Q: What surface does the binder cover on this target, a halobacterial protein related to universal stress protein UspA?

A: A patch made of two helices, neighbouring strands and a loop. Every structure and binding verdict here comes from computation, with nothing measured.

Q: The target sequence is: MEIWTKQIIVPVDSSEQSTKALTYAVEEEPDAELTLIHAYGLDAHAGRGAVVQPTSEAIDASEEQAKEVLAAAQDVAVDAGHDGTIETVAEVGDPEKVITAHAEDVDAVYIGSHGRKGTARVLLGSVAEKVVRRAPVPVTVVK

The starting binder, a nanobody, is: QVQLQESGGGLVQPGGSLRLSCAASGTSSRIYSMGWYRQAPGKERELVASIFYGDEINYAESVEGRFTISRDNVKNTLYLQMNSLKPEDTAMYYCRDYSYSSWGQGTQVTVSS

Modelled complex:
Amino acid sequence: MEIWTKQIIVPVDSSEQSTKALTYAVEEEPDAELTLIHAYGLDAHAGRGAVVQPTSEAIDASEEQAKEVLAAAQDVAVDAGHDGTIETVAEVGDPEKVITAHAEDVDAVYIGSHGRKGTARVLLGSVAEKVVRRAPVPVTVVK
Amino acid sequence: QVQLQESGGGLVQPGGSLRLSCAASGTSSRIYSMGWYRQAPGKERELVASIFYGDEINYAESVEGRFTISRDNVKNTLYLQMNSLKPEDTAMYYCRDYSYSSWGQGTQVTVSS
């Protein structure tokens, strides 16, 4: 009998916290259809003053960096024993908006409590907080 | 595997208009980050317009004010409205999906009297 396959997303950003969230998600949902999502900005690579009109080269360079983050995350999921499908998605935009938009199409989100800029142990990072408030599906915050 | 199919190209007189479409298939997920590129004979492929999540839109200087990029996220379809066409706009136009890194096969636009 065919069982409905759960679809989950895990936002990733190369941080230790996103890796912990991914590992946890795979341990809890090893058979799920897994989407790894990385939200990024074009400004980090165009960086030479006003960024109103990013060049094709800046777009390509930013996309290349995003692919590296996603490739590393895919390796983490495989090493953790994920048995289901893995899809990677790179999106330009504010992380919480990107994550929330993609969450409309899945059953659950697993997210680290902080990203690369998280510093306070007792505070939930701003992206995770906004995703918890706004996502239309269950969100598991992993510390 | 995301597959992209462009349509809407053709022959048009200077000053005319065309609307290009690019339909994406091969995923049930929405695709937010897409763009149009063009390549004229003997030239490198160049960015024409891009649209990212939250409607962050970029245009090449040569087309700004004349071309409008838009999308339908539900249908995963990208559009390019091209007005005030010039002979310099003659090129093969390609759709690009940044989220899954896919290219279409292209649609020819020819602007000639």
């Amino acid at each position: 009998m065919e069982i409905w396959t759960k679809q989950i997303i895990v936002p990733v950003d190369s941080s230790e916290q996103s890796t912990k969230a991914l590992t946890y998600a795979v341990e809890e949902e090893p058979d799920a259809e897994l989407t790894l999502i990385h939200a990024y900005g074009l400004d980090a690579h165009a960086g030479r003053g006003a960024v109103v009109q990013p060049t094709s080269e800046a777009i390509d360079a930013s996309e290349e960096q995003a692919k590296e983050v996603l490739a590393a995350a895919q390796d983490v999921a495989v090493d953790a024993g994920h048995d289901g499908t893995i899809e990677t998605v790179a999106e330009v935009g504010d992380p919480e908006k990107v994550i929330t938009a993609h969450a409309e199409d899945v059953d659950a989100v697993y997210i680290g409590s902080h990203g690369r800029k998280g510093t306070a142990r007792v505070l939930l990072g701003s992206v995770a907080e906004k995703v918890v408030r706004r996502a239309p599906v269950p969100v598991t915050v992993v510390k | 595997q995301v597959q992209l199919q462009e349509s809407g190209g053709g022959l048009v007189q200077p000053g005319g208009s065309l609307r290009l479409s690019c339909a994406a298939s091969g995923t049930s997920s929405r695709i937010y980050s897409m763009g149009w590129y063009r390549q004229a004979p003997g030239k490198e492929r160049e960015l024409v317009a891009s649209i990212f999540y939250g409607d962050e839109i970029n245009y090449a200087e040569s087309v700004e004010g004349r071309f409008t990029i838009s999308r339908d996220n539900v249908k995963n379809t990208l559009y390019l409205q091209m007005n005030s066409l010039k002979p310099e706009d003659t090129a093969m136009y390609y759709c690009r999906d940044y989220s899954y890194s896919s290219w279409g096969q292209g649609t020819q636009v020819t602007v000639s009297s």

Numbering runs sequentially along each chain, and each round changes the best design so far. True or false: N58->W with S99->A strengthens predicted binding.

A: False; predicted binding gets weaker. Neither the start nor this variant, altered in CDR2 and CDR3, docks convincingly, so contacts offer no explanation. The start stays.

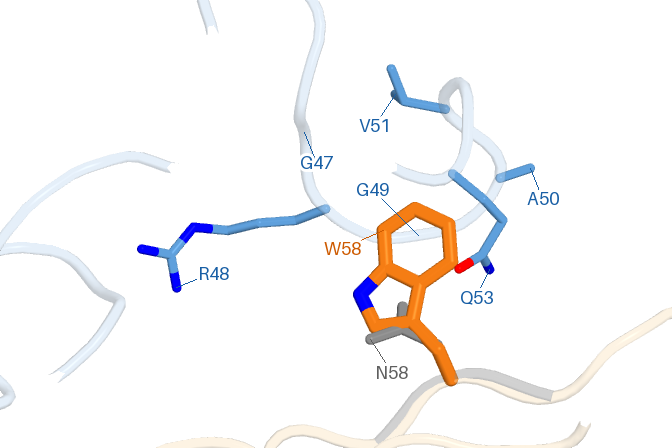
N58->W near target G47 to V51 and Q53, with the old binder laid onto the new pose, the old side chain gray, the new one orange and target residues blue. Dashes in these pictures mark polar contacts in a single prediction; only those that persist from model to model count as bonds in the text.

Q: Is Y53->F with N58->W an improvement or a regression?

A: A predicted improvement, and both changes are kept. A defined pose emerges, with CDR2's F53 against target E91, K97, V98 and A101, and binder W58 against the target loop at Q53 and P54. Both rings plausibly bury surface, though neither earns sole credit.

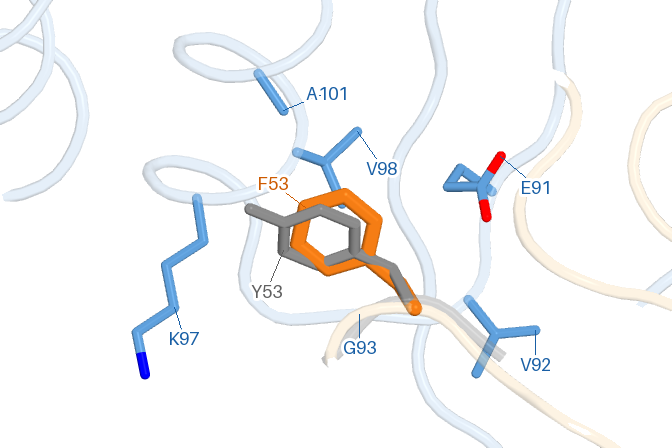
Y53->F beside target E91, K97, V98 and A101.

Q: Is F53->R neutral for binding?

A: No, it is predicted to be highly detrimental, and F53 stays. The model can no longer place the binder reliably. The ring's site includes target V98, A101 and the positive K97, probably poor company for arginine.

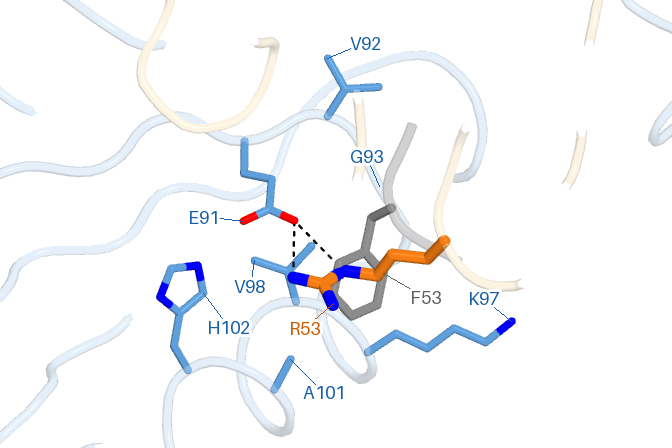
F53->R among target E91, K97, V98, A101 and H102.

Q: Does W58->Y enhance binding?

A: Yes, in the prediction, so Y58 carries forward. Tyrosine meets target Q53 and P54 just as tryptophan does, while binder F52 loses touch with P54. These contacts don't account for the gain.

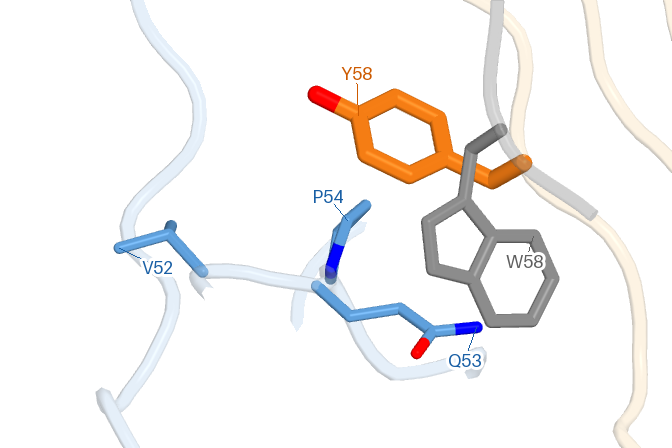
W58->Y by target V52, Q53 and P54.

Q: Does S50->T with R96->L hurt or help?

A: It hurts predicted binding badly and is dropped. No reliable pose remains. CDR2's S50 has no lasting contact, whereas CDR3's R96 forms salt bridges with target D60 and E63. Leucine cannot, making it the likelier cause.

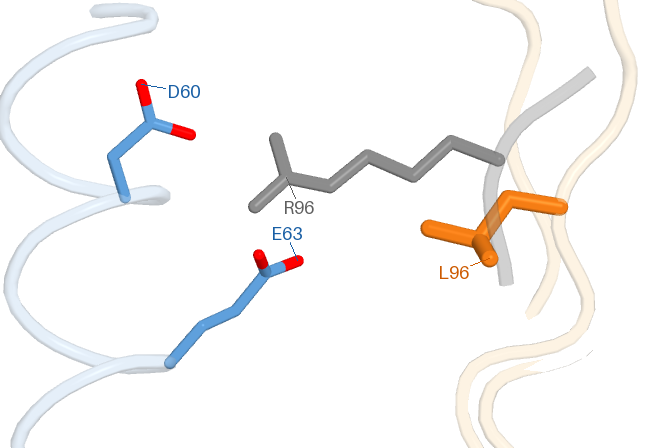
R96->L facing target D60 and E63.

Q: Tighter or looser after Y32->E?

A: Looser, as modelled, so Y32 remains. This CDR1 ring rests on target E91 and H102; glutamate keeps only E91, probably an unfavorable meeting of like charges. A new hydrogen bond from binder R30 to target A101's backbone doesn't compensate.

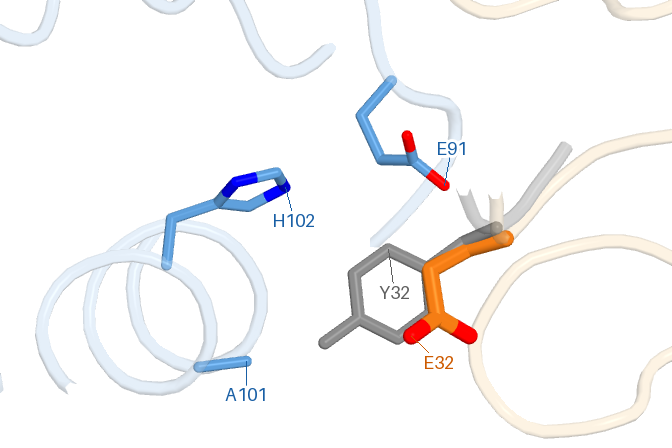
Y32->E near target E91, A101 and H102.

Q: True or false: S28->D strengthens binding.

A: False; predicted binding is essentially unchanged, and S28 stays. This CDR1 serine only grazes target Q7, and aspartate finds no regular partner. Shifts elsewhere seem to cancel: binder T27 and S29 lose hydrogen bonds to target E87, for example, while binder L47 reaches target S56.

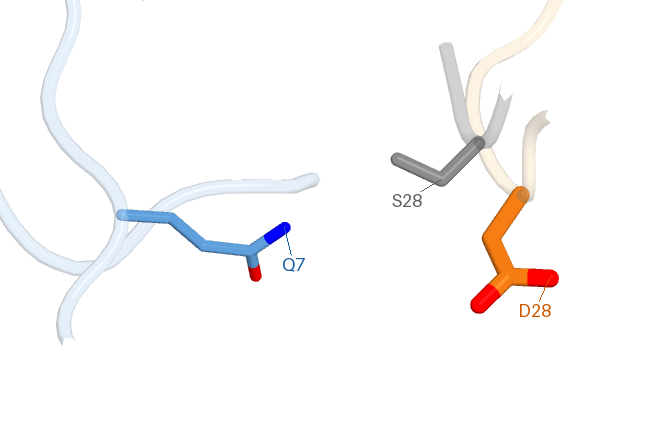
S28->D near target Q7.

Q: Is Y98->R an improvement or a regression?

A: A large predicted improvement, and it is adopted. In CDR3, tyrosine leans on target I59, whereas arginine forms salt bridges with target D60 and E63. Binder R96 gives up D60, but binder Y37 gains a hydrogen bond to it. This acidic helix face appears to welcome a second positive charge.

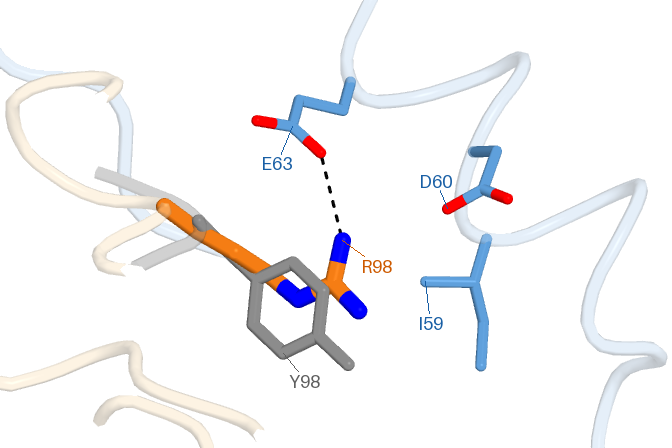
Y98->R beside target I59, D60 and E63.

Q: Is R30->G with F52->L neutral?

A: No, the pair is predicted to be detrimental and is discarded. Glycine removes CDR1's salt bridge to target E104. In CDR2, F52 spans target L42, I59 and V92, while the smaller leucine reaches only V92. Either loss could matter.

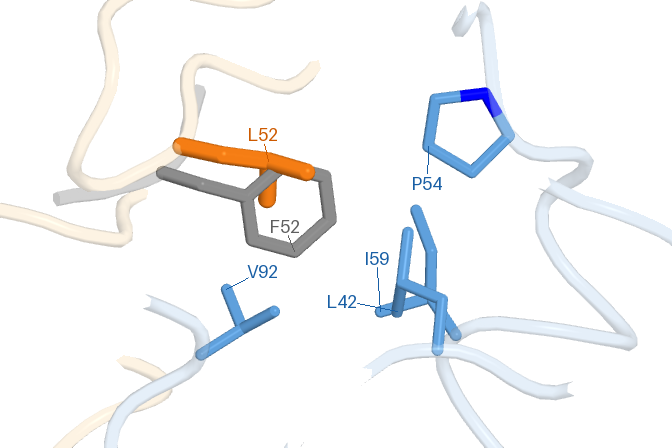
F52->L among target L42, P54, I59 and V92.

Q: Does R30->Y with Y58->S enhance binding?

A: No, it sharply reduces predicted binding, so neither is kept. Binder Y30 merely brushes target H102 and D105, without the E104 salt bridge. Binder S58 hydrogen-bonds to target P54's backbone but forfeits the ring's packing on target Q53, S56 and I59. The two effects can't be separated.

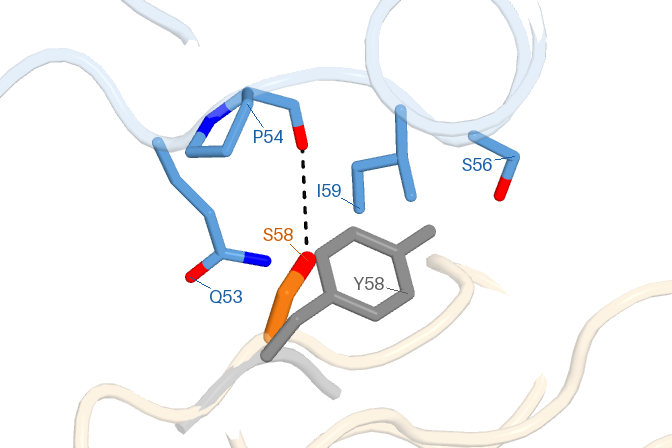
Y58->S by target Q53, P54, S56 and I59.

Q: Does S29->N hurt or help?

A: Neither, by the prediction, and S29 stays. Serine skims target D105, and asparagine skims target E87 and D105. This CDR1 position seems too peripheral for a mild polar swap to matter.

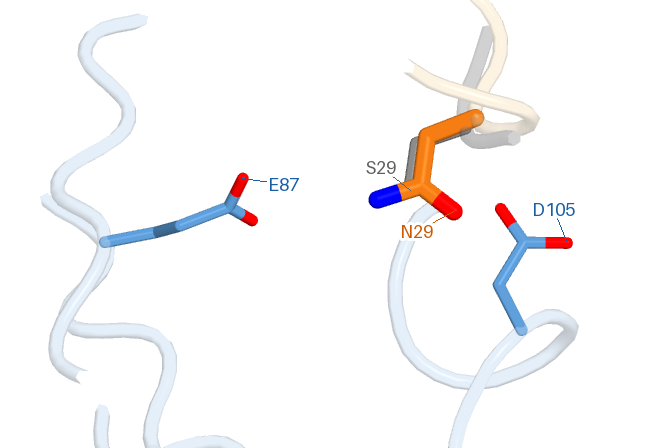
S29->N near target E87 and D105.

Q: Tighter or looser after R98->F with S99->F?

A: Much looser, computationally; both are rejected. The binder loses its defined pose. Phenylalanine can replace neither R98's salt bridges to target D60 and E63 nor S99's hydrogen bond to target E91. S99 also pairs backbone to backbone with target A90, which a bulky ring might disturb.

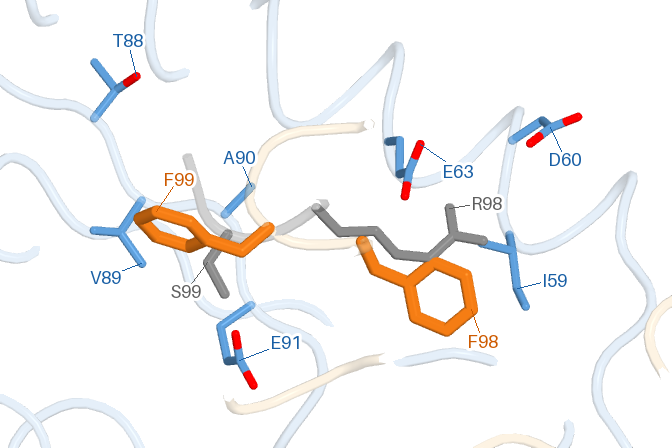
R98->F and S99->F along target I59, D60, E63 and T88 to E91.

Q: True or false: Y58->W with S101->D strengthens binding.

A: True, predicted binding improves, and both carry forward. Tryptophan keeps tyrosine's partners, target Q53, S56 and I59, and adds packing and a hydrogen bond at target P54. CDR3's S101 hardly reaches target E63 and K67, whereas aspartate forms a salt bridge with K67. Since tyrosine beats tryptophan in the earlier comparison, the gain may come from the aspartate or from altered surroundings.

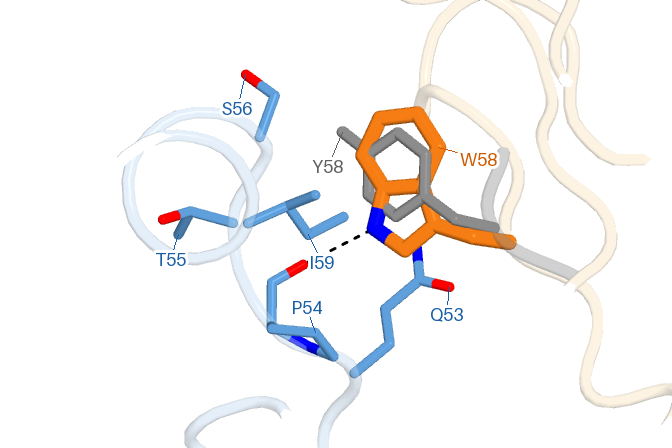
Y58->W against target Q53 to S56 and I59.

Q: Is F52->Y an improvement or a regression?

A: A predicted regression, so F52 stays. Both rings contact target L42 and V92, where a hydroxyl may be unwelcome. Binder Y59 also loses its backbone hydrogen bond to target Q53, although binder S33 gains one to target E91.

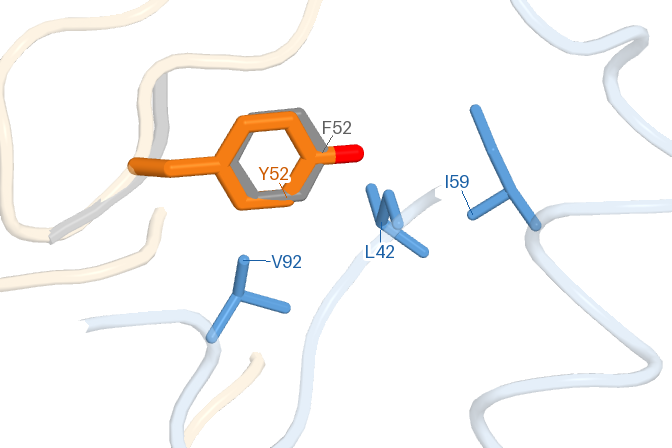
F52->Y near target L42, I59 and V92.

Q: Is F53->Y with S99->F neutral?

A: No, it is predicted to be severely detrimental and is set aside. Binder Y53 keeps the same partners as phenylalanine. Binder F99 lies against target V89 but loses serine's hydrogen bonds to target A90 and E91, and binder R30's salt bridge to target E104 goes too. That points toward position 99 without clearing the tyrosine.

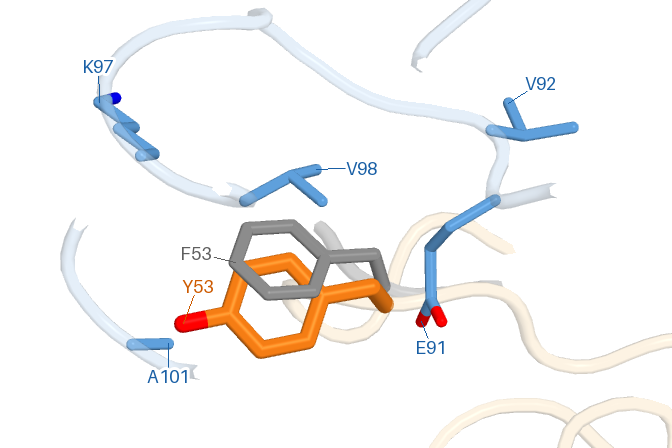
F53->Y beside target E91, V92, K97, V98 and A101.

Q: Does W58->F with R98->Y enhance binding?

A: No, it greatly reduces predicted binding, and neither is retained. Binder F58 touches target L42, Q53 and P54, but loses target S56, I59 and the hydrogen bond to P54. Binder Y98 gives up the salt bridge to target E63 for glancing contacts. That fits arginine's earlier advantage, though both changes may contribute.

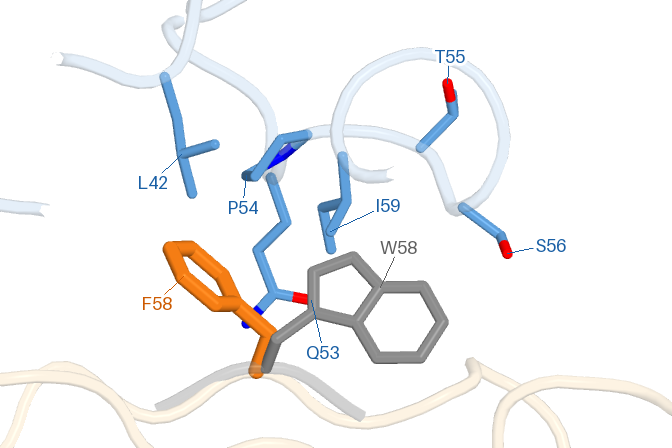
W58->F by target L42, Q53 to S56 and I59.

Q: Which design is best overall?

A: The one from round 13, carrying Y53->F, N58->W, Y98->R and S101->D. It has a confidently modelled interface and is predicted to bind far better than the start.

Its sequence is: QVQLQESGGGLVQPGGSLRLSCAASGTSSRIYSMGWYRQAPGKERELVASIFFGDEIWYAESVEGRFTISRDNVKNTLYLQMNSLKPEDTAMYYCRDRSYDSWGQGTQVTVSS

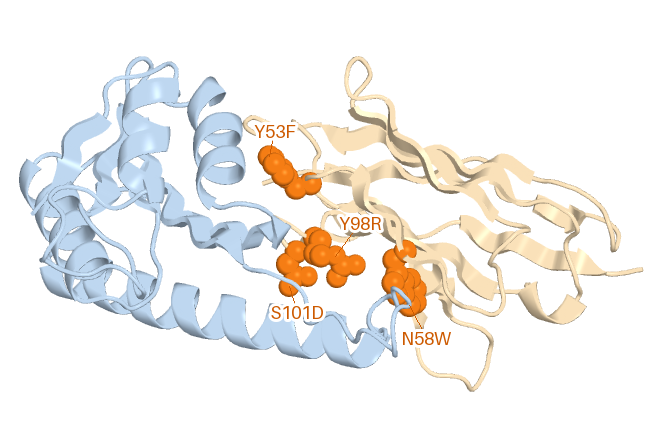
The final complex, with the target pale blue, the binder pale orange and side chains that differ from the start as orange spheres.

Q: What does this target want from a binder?

A: The predictions favor matched charges around an aromatic CDR2. Arginines at binder 96 and 98 meet target E63, with the clearest evidence for 98. Binder D101 pairs with target K67 and binder R30 with target E104, though neither is tested alone.

The favored rings are binder F52 on target L42 and V92, binder F53 on target K97, V98 and A101, and tryptophan or tyrosine at binder 58 over the target's Q53 and P54. Binder Y32 covers target A101 and H102, while a small, polar S99 hydrogen-bonds to the target strand at A90 and E91.

They disfavor arginine at binder 53, glutamate at 32 and tyrosine at 52. Variants that replace the arginines or S99 also fare poorly, always alongside another change. The polar swaps at binder 28 and 29 make little predicted difference.